User: The target is a predicted LysR family transcriptional regulator from Desulfobacula, possibly just one domain of it.

Target sequence: MTVIWAKNFKICTRNQKNDINHEEKTDKVKKGIQMKLKSIQLIVNDNGGIVMGTGRMIILESIERTNSINQTAKELKMSYKTAWSKIKSTQKNFGKPIVIADKKKGTKLTQDGKALLEQYRQLKKRCIKADDVIFEDIFSNQE

Starting nanobody, numbered sequentially along the chain: EVQLVESGGGLVQAGGSLRLSCVASGIFGTPENTAWYRQPPGNERDWVATIFEDDIDYADSVKGRFTVSRDNAKNTLYLQMNSLEPEDTATYYCWDDDLWIWGQGTLVTVSS

This is the structural model for those sequences.
């Protein structure tokens, strides 16, 4: 799913394409249209439950780095209960465990959790790059 | 347009109450993974409260004084603030953690 945010949105007429002022001002100038594409990827299951989004990805990244739900909650400025609830929801909607308790190492990602995290990272990276190219191609001539 | 719009801020005397609203609009209007944050003047944003599905949680500094509720029919999240203290002065923001977006904020000023 792709969302377009525009604070000061302006659509120019289509009579300007390769004019000498396509960058309009000189160098430091933004384009004449103050728009930026915000590409958002949500993975949902058949019941509409969210499996992955940016917030859930960041939680898993922090768990992979810290091996601690409590430290993850501190890093992300949320309560431990909230962090744990999001992890449990992700596991439920994914249909597989994504974390496992380790008596010596706290909490770590399962193999499935690591795979989900990496797959989502790749999906997000590739989708954003493709969407930005398409957005620039379609909207760059809107001056 | 997908956005979060806070309202209900204002000036209130210590001990008073305010109710903030956060209206979600656009294709993702049901706020299931949302939170309230606040930014005191000159400081970082601090977590206040979270609604995640049926779970509600509060920061220790507001527990017992603030109550979060949700009206799914109106796609609205509420923050009822009672027994306000001067240290509650801040800009209050609504946050959606699945979409990773902030609202514009609403200013709350609590005078002595």
């Amino acid at each position: 799913m792709t969302v377009i945010w525009a604070k000061n949105f302006k659509i120019c007429t289509r009579n300007q394409k390769n004019d000498i002022n396509h960058e309009e001002k000189t160098d430091k100038v933004k384009k004449g249209i103050q728009m930026k594409l915000k590409s958002i990827q949500l993975i949902v299951n058949d019941n509409g439950g969210i499996v992955m989004g940016t917030g859930r990805m960041i939680i898993l990244e922090s768990i992979e780095r810290t091996n601690s739900i409590n430290q993850t909650a501190k890093e992300l400025k949320m309560s431990y209960k909230t962090a744990w609830s999001k992890i449990k929801s992700t596991q439920k909607n994914f249909g597989k465990p994504i974390v496992i308790a380790d008596k010596k190492k706290g909490t770590k990602l399962t193999q499935d959790g690591k795979a989900l995290l990496e797959q989502y990272r790749q999906l997000k990276k590739r989708c954003i790059k493709a969407d930005d190219v398409i957005f620039e191609d379609i909207f760059s001539n809107q001056e | 347009e997908v956005q979060l719009v806070e309202s209900g801020g204002g000036l209130v005397q210590a001990g008073g109450s305010l109710r903030l609203s956060c209206v979600a609009s656009g294709i993702f209007g049901t706020p299931e993974n949302t939170a309230w944050y606040r930014q005191p003047p000159g400081n970082e944003r601090d977590w206040v409260a979270t609604i995640f599905e049926d779970d509600i949680d509060y920061a220790d500094s507001v527990k017992g004084r603030f109550t979060v509720s949700r009206d799914n029919a109106k796609n609205t999240l509420y923050l009822q603030m009672n027994s306000l203290e001067p240290e509650d002065t801040a800009t209050y923001y609504c946050w959606d953690d699945d979409l990773w977006i902030w609202g514009q904020g609403t200013l709350v000023t609590v005078s002595s």

Model: All structures and binding effects here are computed predictions, not measurements.

User: How is binding predicted to shift if the binder takes on D98P?

Model: It would likely weaken. Asp98, in the binder's CDR3, forms a salt bridge with target Arg56 and rests against Ile50. With proline, no reliable bound arrangement emerges. Proline removes the charge and restricts the backbone, and either could be responsible. The starting design remains the baseline.

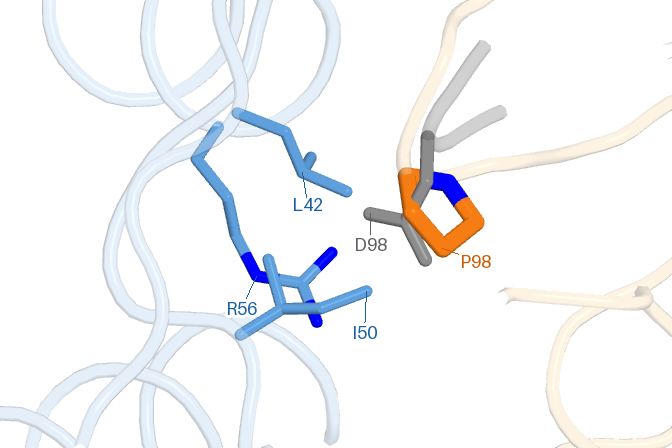
D98P beside target Leu42, Ile50 and Arg56, with the old side chain gray, the new one orange and target residues blue. Dashes in these pictures mark polar contacts in a single prediction; the text follows the consensus of the predictions, so the two can differ.

User: Is the I56V variant's predicted binding stronger or weaker?

Model: Neither; it is about equal. Binder Ile56, in CDR2, has no consistent contact with the target, and the shorter valine only grazes target Lys81. There seems to be little here to gain or lose by trimming, and Ile56 stays.

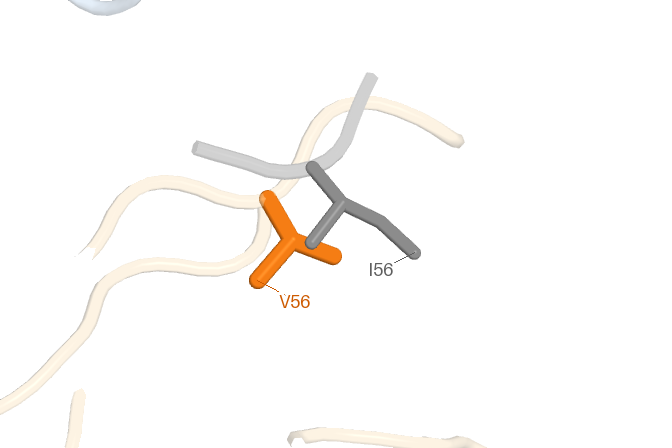
I56V, with no target residue close enough to be drawn.

User: Does D57L give better predicted affinity than the baseline?

Model: No, poorer. Binder Asp57, in CDR2, hydrogen-bonds to target Ser79. Leucine's hydrocarbon side chain cannot make that bond, which may be why the variant has no dependable modeled position on the target. The change is dropped.

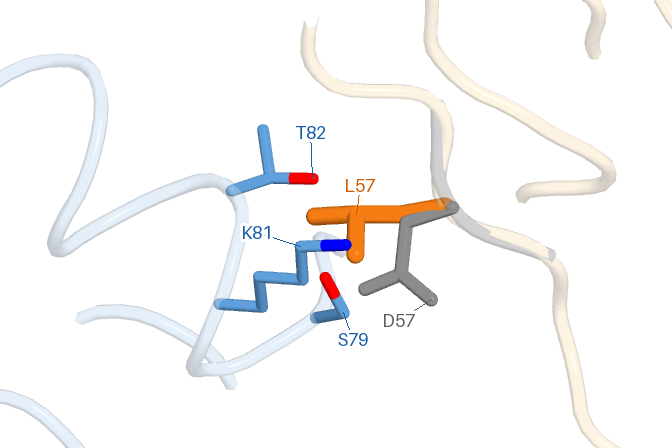
D57L laid onto the earlier design's pose, near target Ser79, Lys81 and Thr82.

User: What is the expected effect of D57N?

Model: It is expected to diminish binding. Asparagine is close to aspartate in shape and can still hydrogen-bond, yet the complex becomes uncertain. This suggests that the contact with target Ser79 depends on the carboxylate itself, through its charge or its paired acceptor oxygens. The baseline is unchanged.

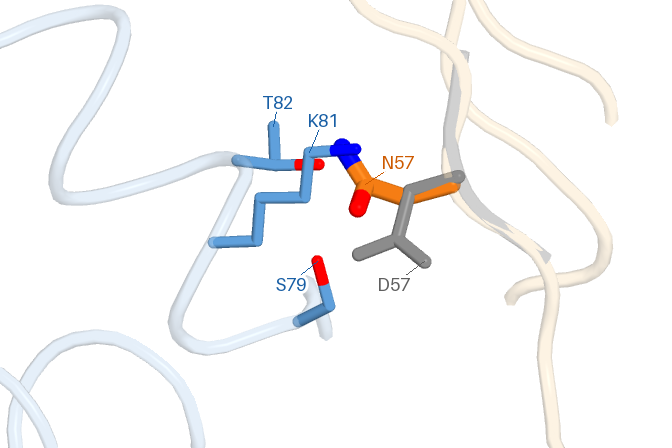
D57N laid onto the earlier design's pose, near target Ser79, Lys81 and Thr82.

User: Does D57R bring about stronger predicted binding than the baseline's?

Model: No, predicted binding weakens, again without a trustworthy pose. Arginine replaces the short acid bonded to target Ser79 with a long, positive side chain near target Lys81. All three replacements lack the carboxylate, which is the simplest shared explanation. Asp57 stays.

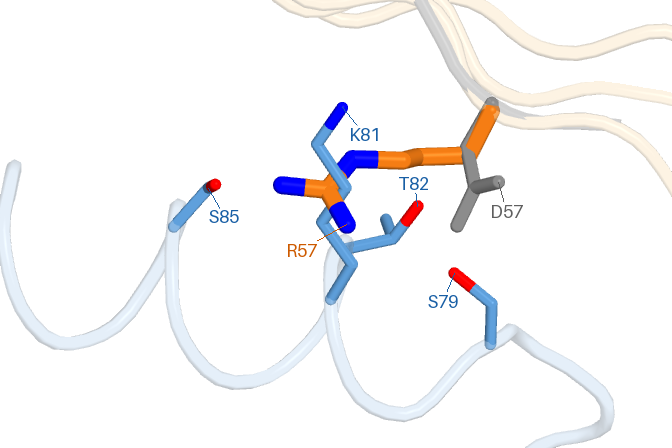
D57R laid onto the earlier design's pose, near target Ser79, Lys81, Thr82 and Ser85.

User: Suppose D97Y is present. Is the nanobody predicted to be a poorer binder?

Model: Yes, a poorer one. Binder Asp97, in CDR3, makes a salt bridge with target Lys86 and a backbone-to-backbone hydrogen bond with Gly55. The tyrosine variant has no convincing placement. It loses the charge and puts a large ring where the two backbones meet, so crowding is one possible cause. It is set aside.

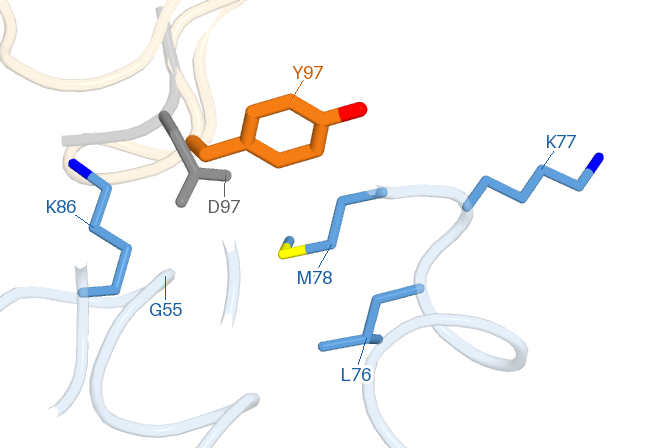
D97Y near target Gly55, Leu76, Lys77, Met78 and Lys86.

User: How would modeled binding shift with D97S?

Model: It would probably not shift. Serine gives up the salt bridge but still touches and hydrogen-bonds to target Lys86, which binder Asn33 now also contacts. The backbone bond to target Gly55 passes to binder Asp98, which adds one to Thr54, while binder Asp55 loses its bond to target Ser85. A small polar residue apparently suffices, pointing to bulk more than lost charge as tyrosine's problem. With no gain, Asp97 stays.

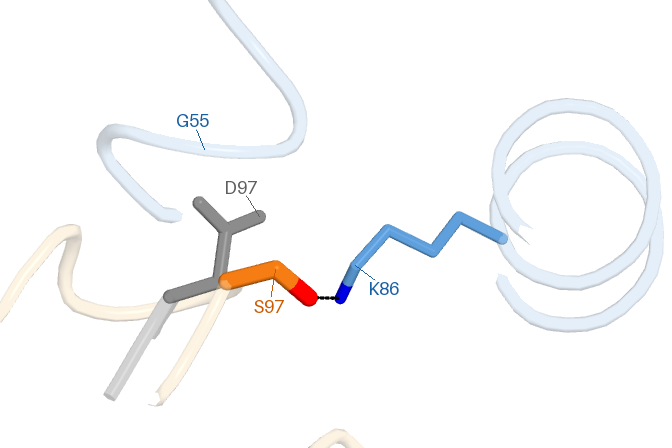
D97S beside target Gly55 and Lys86.

User: Is predicted binding stronger or weaker with D55S?

Model: About equal. Binder Asp55, in CDR2, lies against target Lys81 and hydrogen-bonds to Ser85. Serine instead touches Thr82, and the binder repositions. The aspartate's contacts seem replaceable, but the baseline stays as it is.

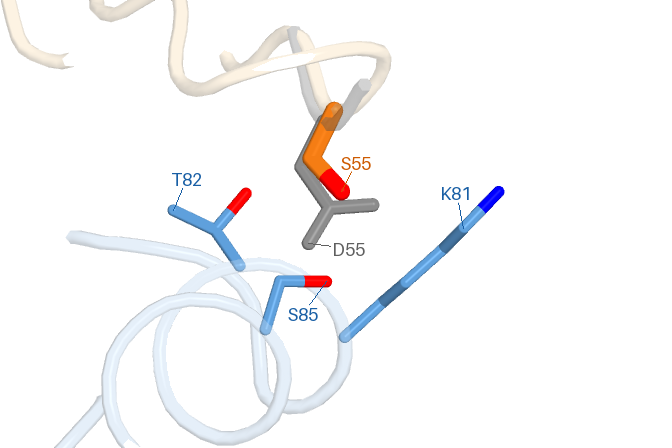
D55S near target Lys81, Thr82 and Ser85, with the old binder laid onto the new pose.

User: Does L99I improve on the baseline's computed affinity?

Model: No, it is about the same. Binder Leu99, in CDR3, sits against target Leu42, and isoleucine reaches both Leu42 and Ile40. Binder Phe28 also gains contact with target Gly48, and binder Asp98 a backbone bond with target Thr54. Both isomers appear to suit this nonpolar patch, and the added contacts bring no advantage, so the change is not kept.

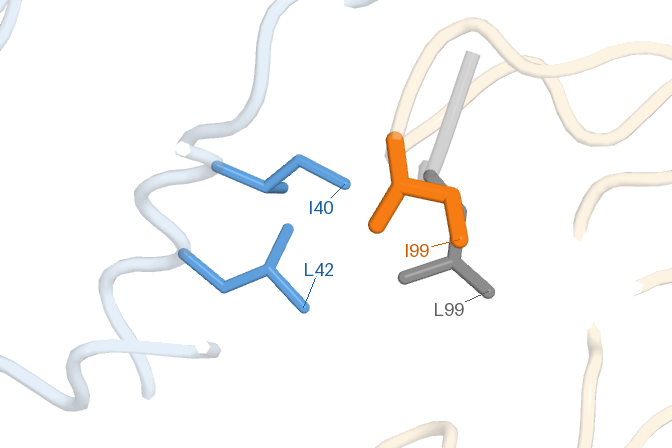
L99I beside target Ile40 and Leu42.

User: What is D55W expected to do to binding?

Model: It is expected to diminish it. Tryptophan replaces the aspartate that meets target Lys81 and Ser85, and the binder no longer settles into a credible pose. Since serine is tolerated here, the large ring is a likelier cause than the missing charge. The variant is discarded.

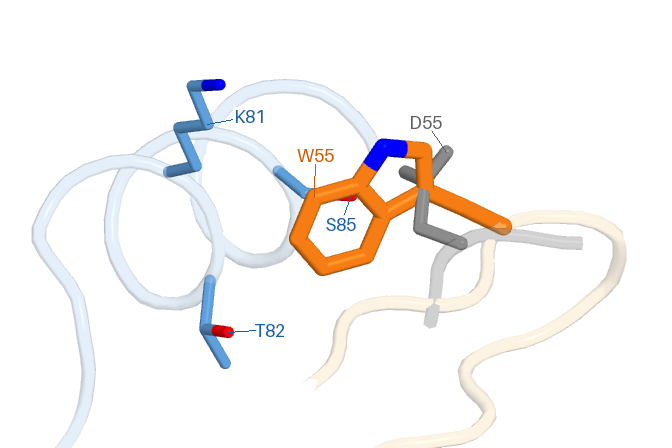
D55W near target Lys81, Thr82 and Ser85.

User: Does T50R lead to stronger predicted binding?

Model: No, it matches the baseline. Binder Thr50, in CDR2, touches target Thr82. In a shifted pose, the longer arginine lies along target Lys77 and Met78 and hydrogen-bonds to the Lys77 backbone. This looks like an even exchange of contacts, and Thr50 stays.

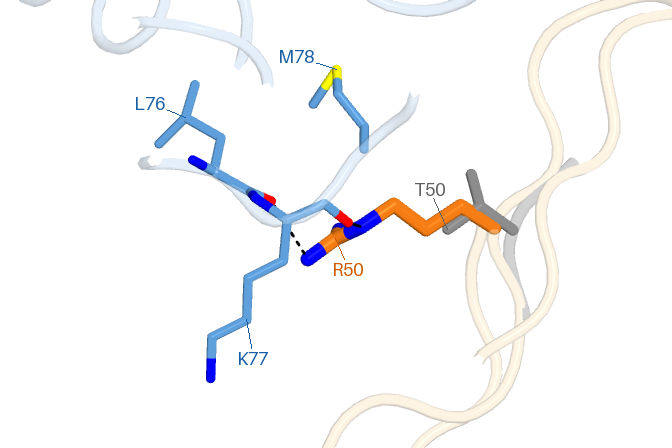
T50R near target Leu76, Lys77 and Met78, with the old binder laid onto the new pose.

User: With P31L, would the nanobody be a poorer binder in the predictions?

Model: No, a better one. Neither proline nor leucine at this CDR1 position keeps a steady contact with the target, so direct contacts do not explain the gain. The pose does shift, and removing proline's backbone constraint may let the loop settle differently. This variant becomes the baseline.

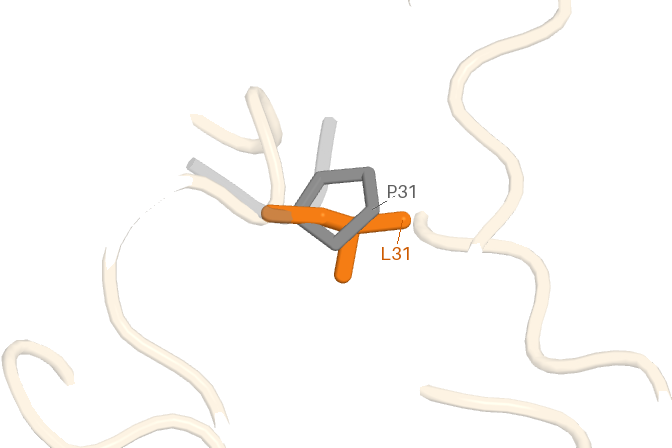
P31L, with no target residue near enough to be drawn.

User: How is binding predicted to shift if the binder takes on D55I?

Model: Probably very little. In the new baseline, binder Asp55 touches target Lys81 and Thr82, with a salt bridge to Lys81 and a hydrogen bond to Ser85. Isoleucine retains only the packing against Lys81. The binder moves, and its Asp57 loses a bond to the target's Ser79 backbone. As with serine, the charge seems dispensable, but the change is not adopted.

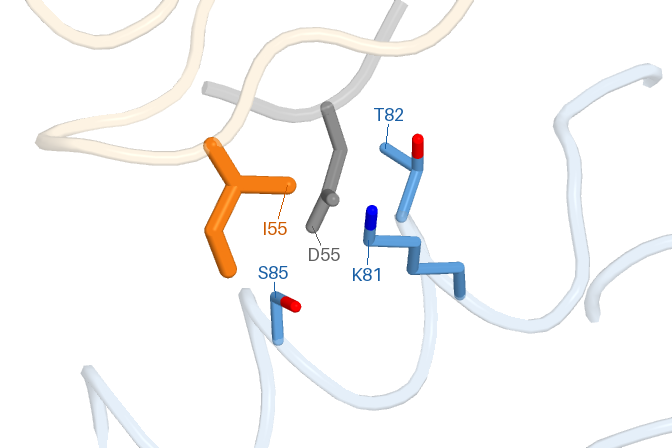
D55I near target Lys81, Thr82 and Ser85.

User: Is the F52Y variant predicted to bind more strongly or more weakly?

Model: More weakly. Binder Phe52, in CDR2, lies against Ser85, Lys86 and Ser89 on a target helix. Tyrosine adds only a hydroxyl, yet leaves the bound arrangement in doubt. The site may lack room for that group, or bury it without a hydrogen-bond partner. Phe52 stays.

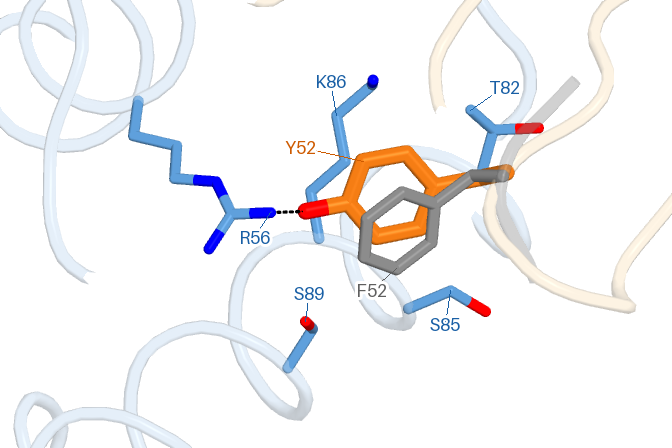
F52Y near target Arg56, Thr82, Ser85, Lys86 and Ser89.

User: Does L99H give better predicted affinity than the baseline?

Model: Yes, better. Binder Leu99 presses against target Leu42, whereas histidine only brushes Ile40 and Leu42. The pose shifts, and binder Phe28 moves from target Leu42 to Gly48. Histidine's own light contacts do not account for the gain, which may come from how the binder resettles. The baseline now carries P31L and L99H.

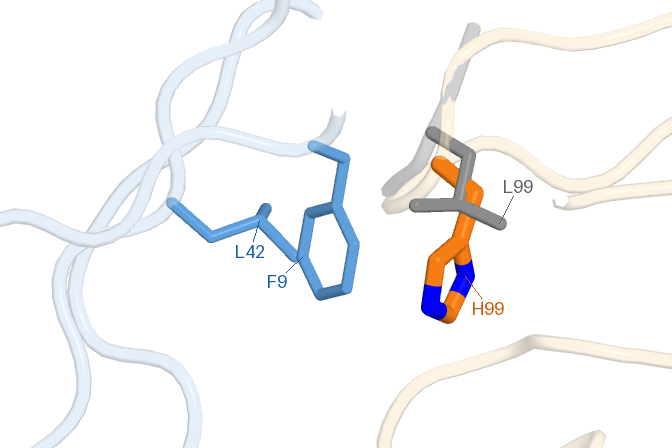
L99H near target Phe9 and Leu42, with the old binder laid onto the new pose.

User: What is the expected effect of H99F?

Model: It is expected to diminish binding. Phenylalanine makes fuller contact with target Leu42 than histidine does, but the binder shifts and its Phe28 loses target Val44 and Gly48. The larger, nonpolar ring may improve local packing at the expense of CDR1's fit. His99 is retained.

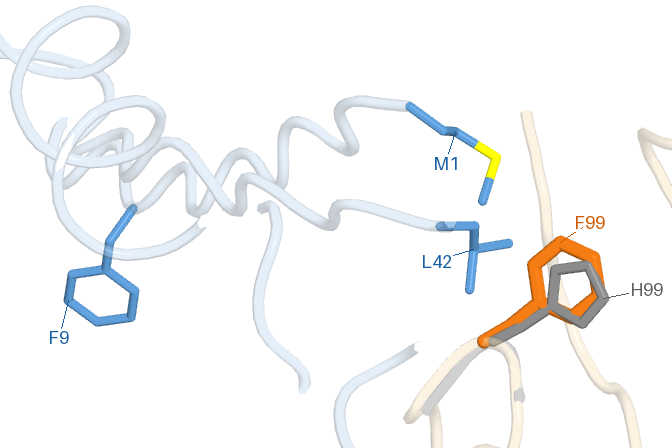
H99F near target Met1, Phe9 and Leu42.

User: Does D55N bring about stronger predicted binding?

Model: Yes, stronger. Binder Asp55 has a salt bridge with target Lys81 and a hydrogen bond to Ser85. Asparagine gives up the salt bridge but keeps the hydrogen bond, and in an adjusted pose it rests against both Lys81 and Thr82. Serine and isoleucine, tried on earlier baselines, lack the Ser85 bond, and tryptophan is far bulkier, so a compact neutral group that still reaches Ser85 may fit best. D55N joins the baseline.

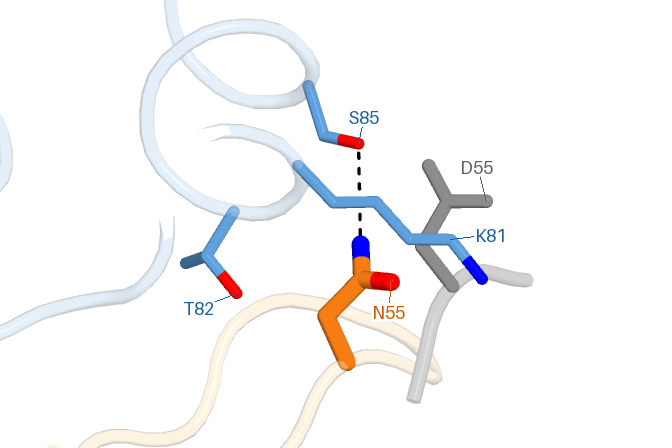
D55N beside target Lys81, Thr82 and Ser85.

User: Suppose N33D is present. Is the nanobody predicted to bind more poorly?

Model: Yes, more poorly. Binder Asn33, in CDR1, hydrogen-bonds to target Lys86, and aspartate turns this into a salt bridge. However, binder Thr50 loses its bond to the target's Lys77 backbone, and binder Asp97 loses its backbone bond to target Gly55. Asp97 already pairs with Lys86, so a second acid nearby may disturb that arrangement. Asn33 stays.

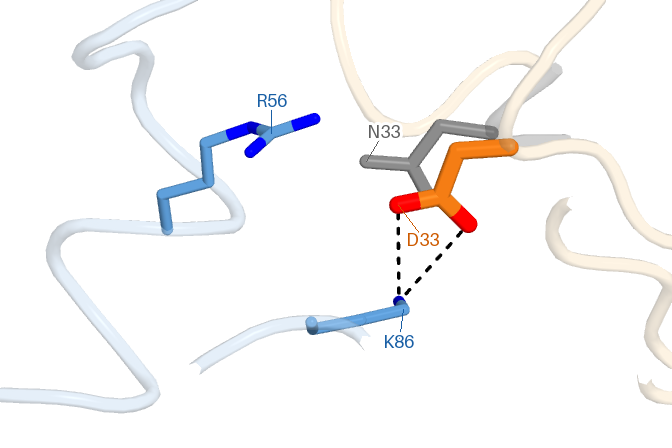
N33D near target Arg56 and Lys86.

User: Which design is best overall?

Model: The one carrying P31L, L99H and D55N. It is predicted to bind far better than the starting nanobody, though confidence in its modeled interface is only moderate.

Its sequence is: EVQLVESGGGLVQAGGSLRLSCVASGIFGTLENTAWYRQPPGNERDWVATIFEDNIDYADSVKGRFTVSRDNAKNTLYLQMNSLEPEDTATYYCWDDDHWIWGQGTLVTVSS

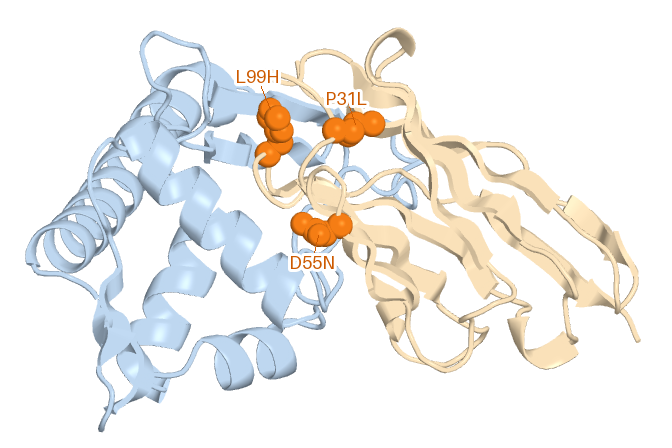
The whole final complex, with the target pale blue, the binder pale orange and side chains that differ from the start as orange spheres.

User: What does this target want from a binder?

Model: The predictions favor short acids at specific sites facing its basic and polar residues. Binder Asp57 hydrogen-bonds to target Ser79 and Thr82, and no tested substitute matches it. Binder Asp98 pairs with target Arg56, and binder Asp97 with target Lys86, although serine also serves at 97. Binder Glu32 meets Arg56 too, but is untested.

Along the target helix from Lys81 to Ser89, they favor phenylalanine at binder position 52 and neutral asparagines at 55 and 33, bonding to target Ser85 and Lys86 respectively. Near target Leu42, they favor histidine at binder position 99, with binder Phe28 lying against target Val44 and Gly48. Leucine is preferred to proline at binder position 31, apparently indirectly. Binder Trp100 covers target Thr54, Gly55 and Ile58 and hydrogen-bonds to the Lys38 backbone, though no variant tests its importance.

In the binder, the predictions argue against large rings at 55 and 97, tyrosine at 52, proline at 98, phenylalanine in place of His99 and an extra acid at 33. A new salt bridge or closer packing can come at the cost of contacts elsewhere, so the fit of the whole interface is the better guide.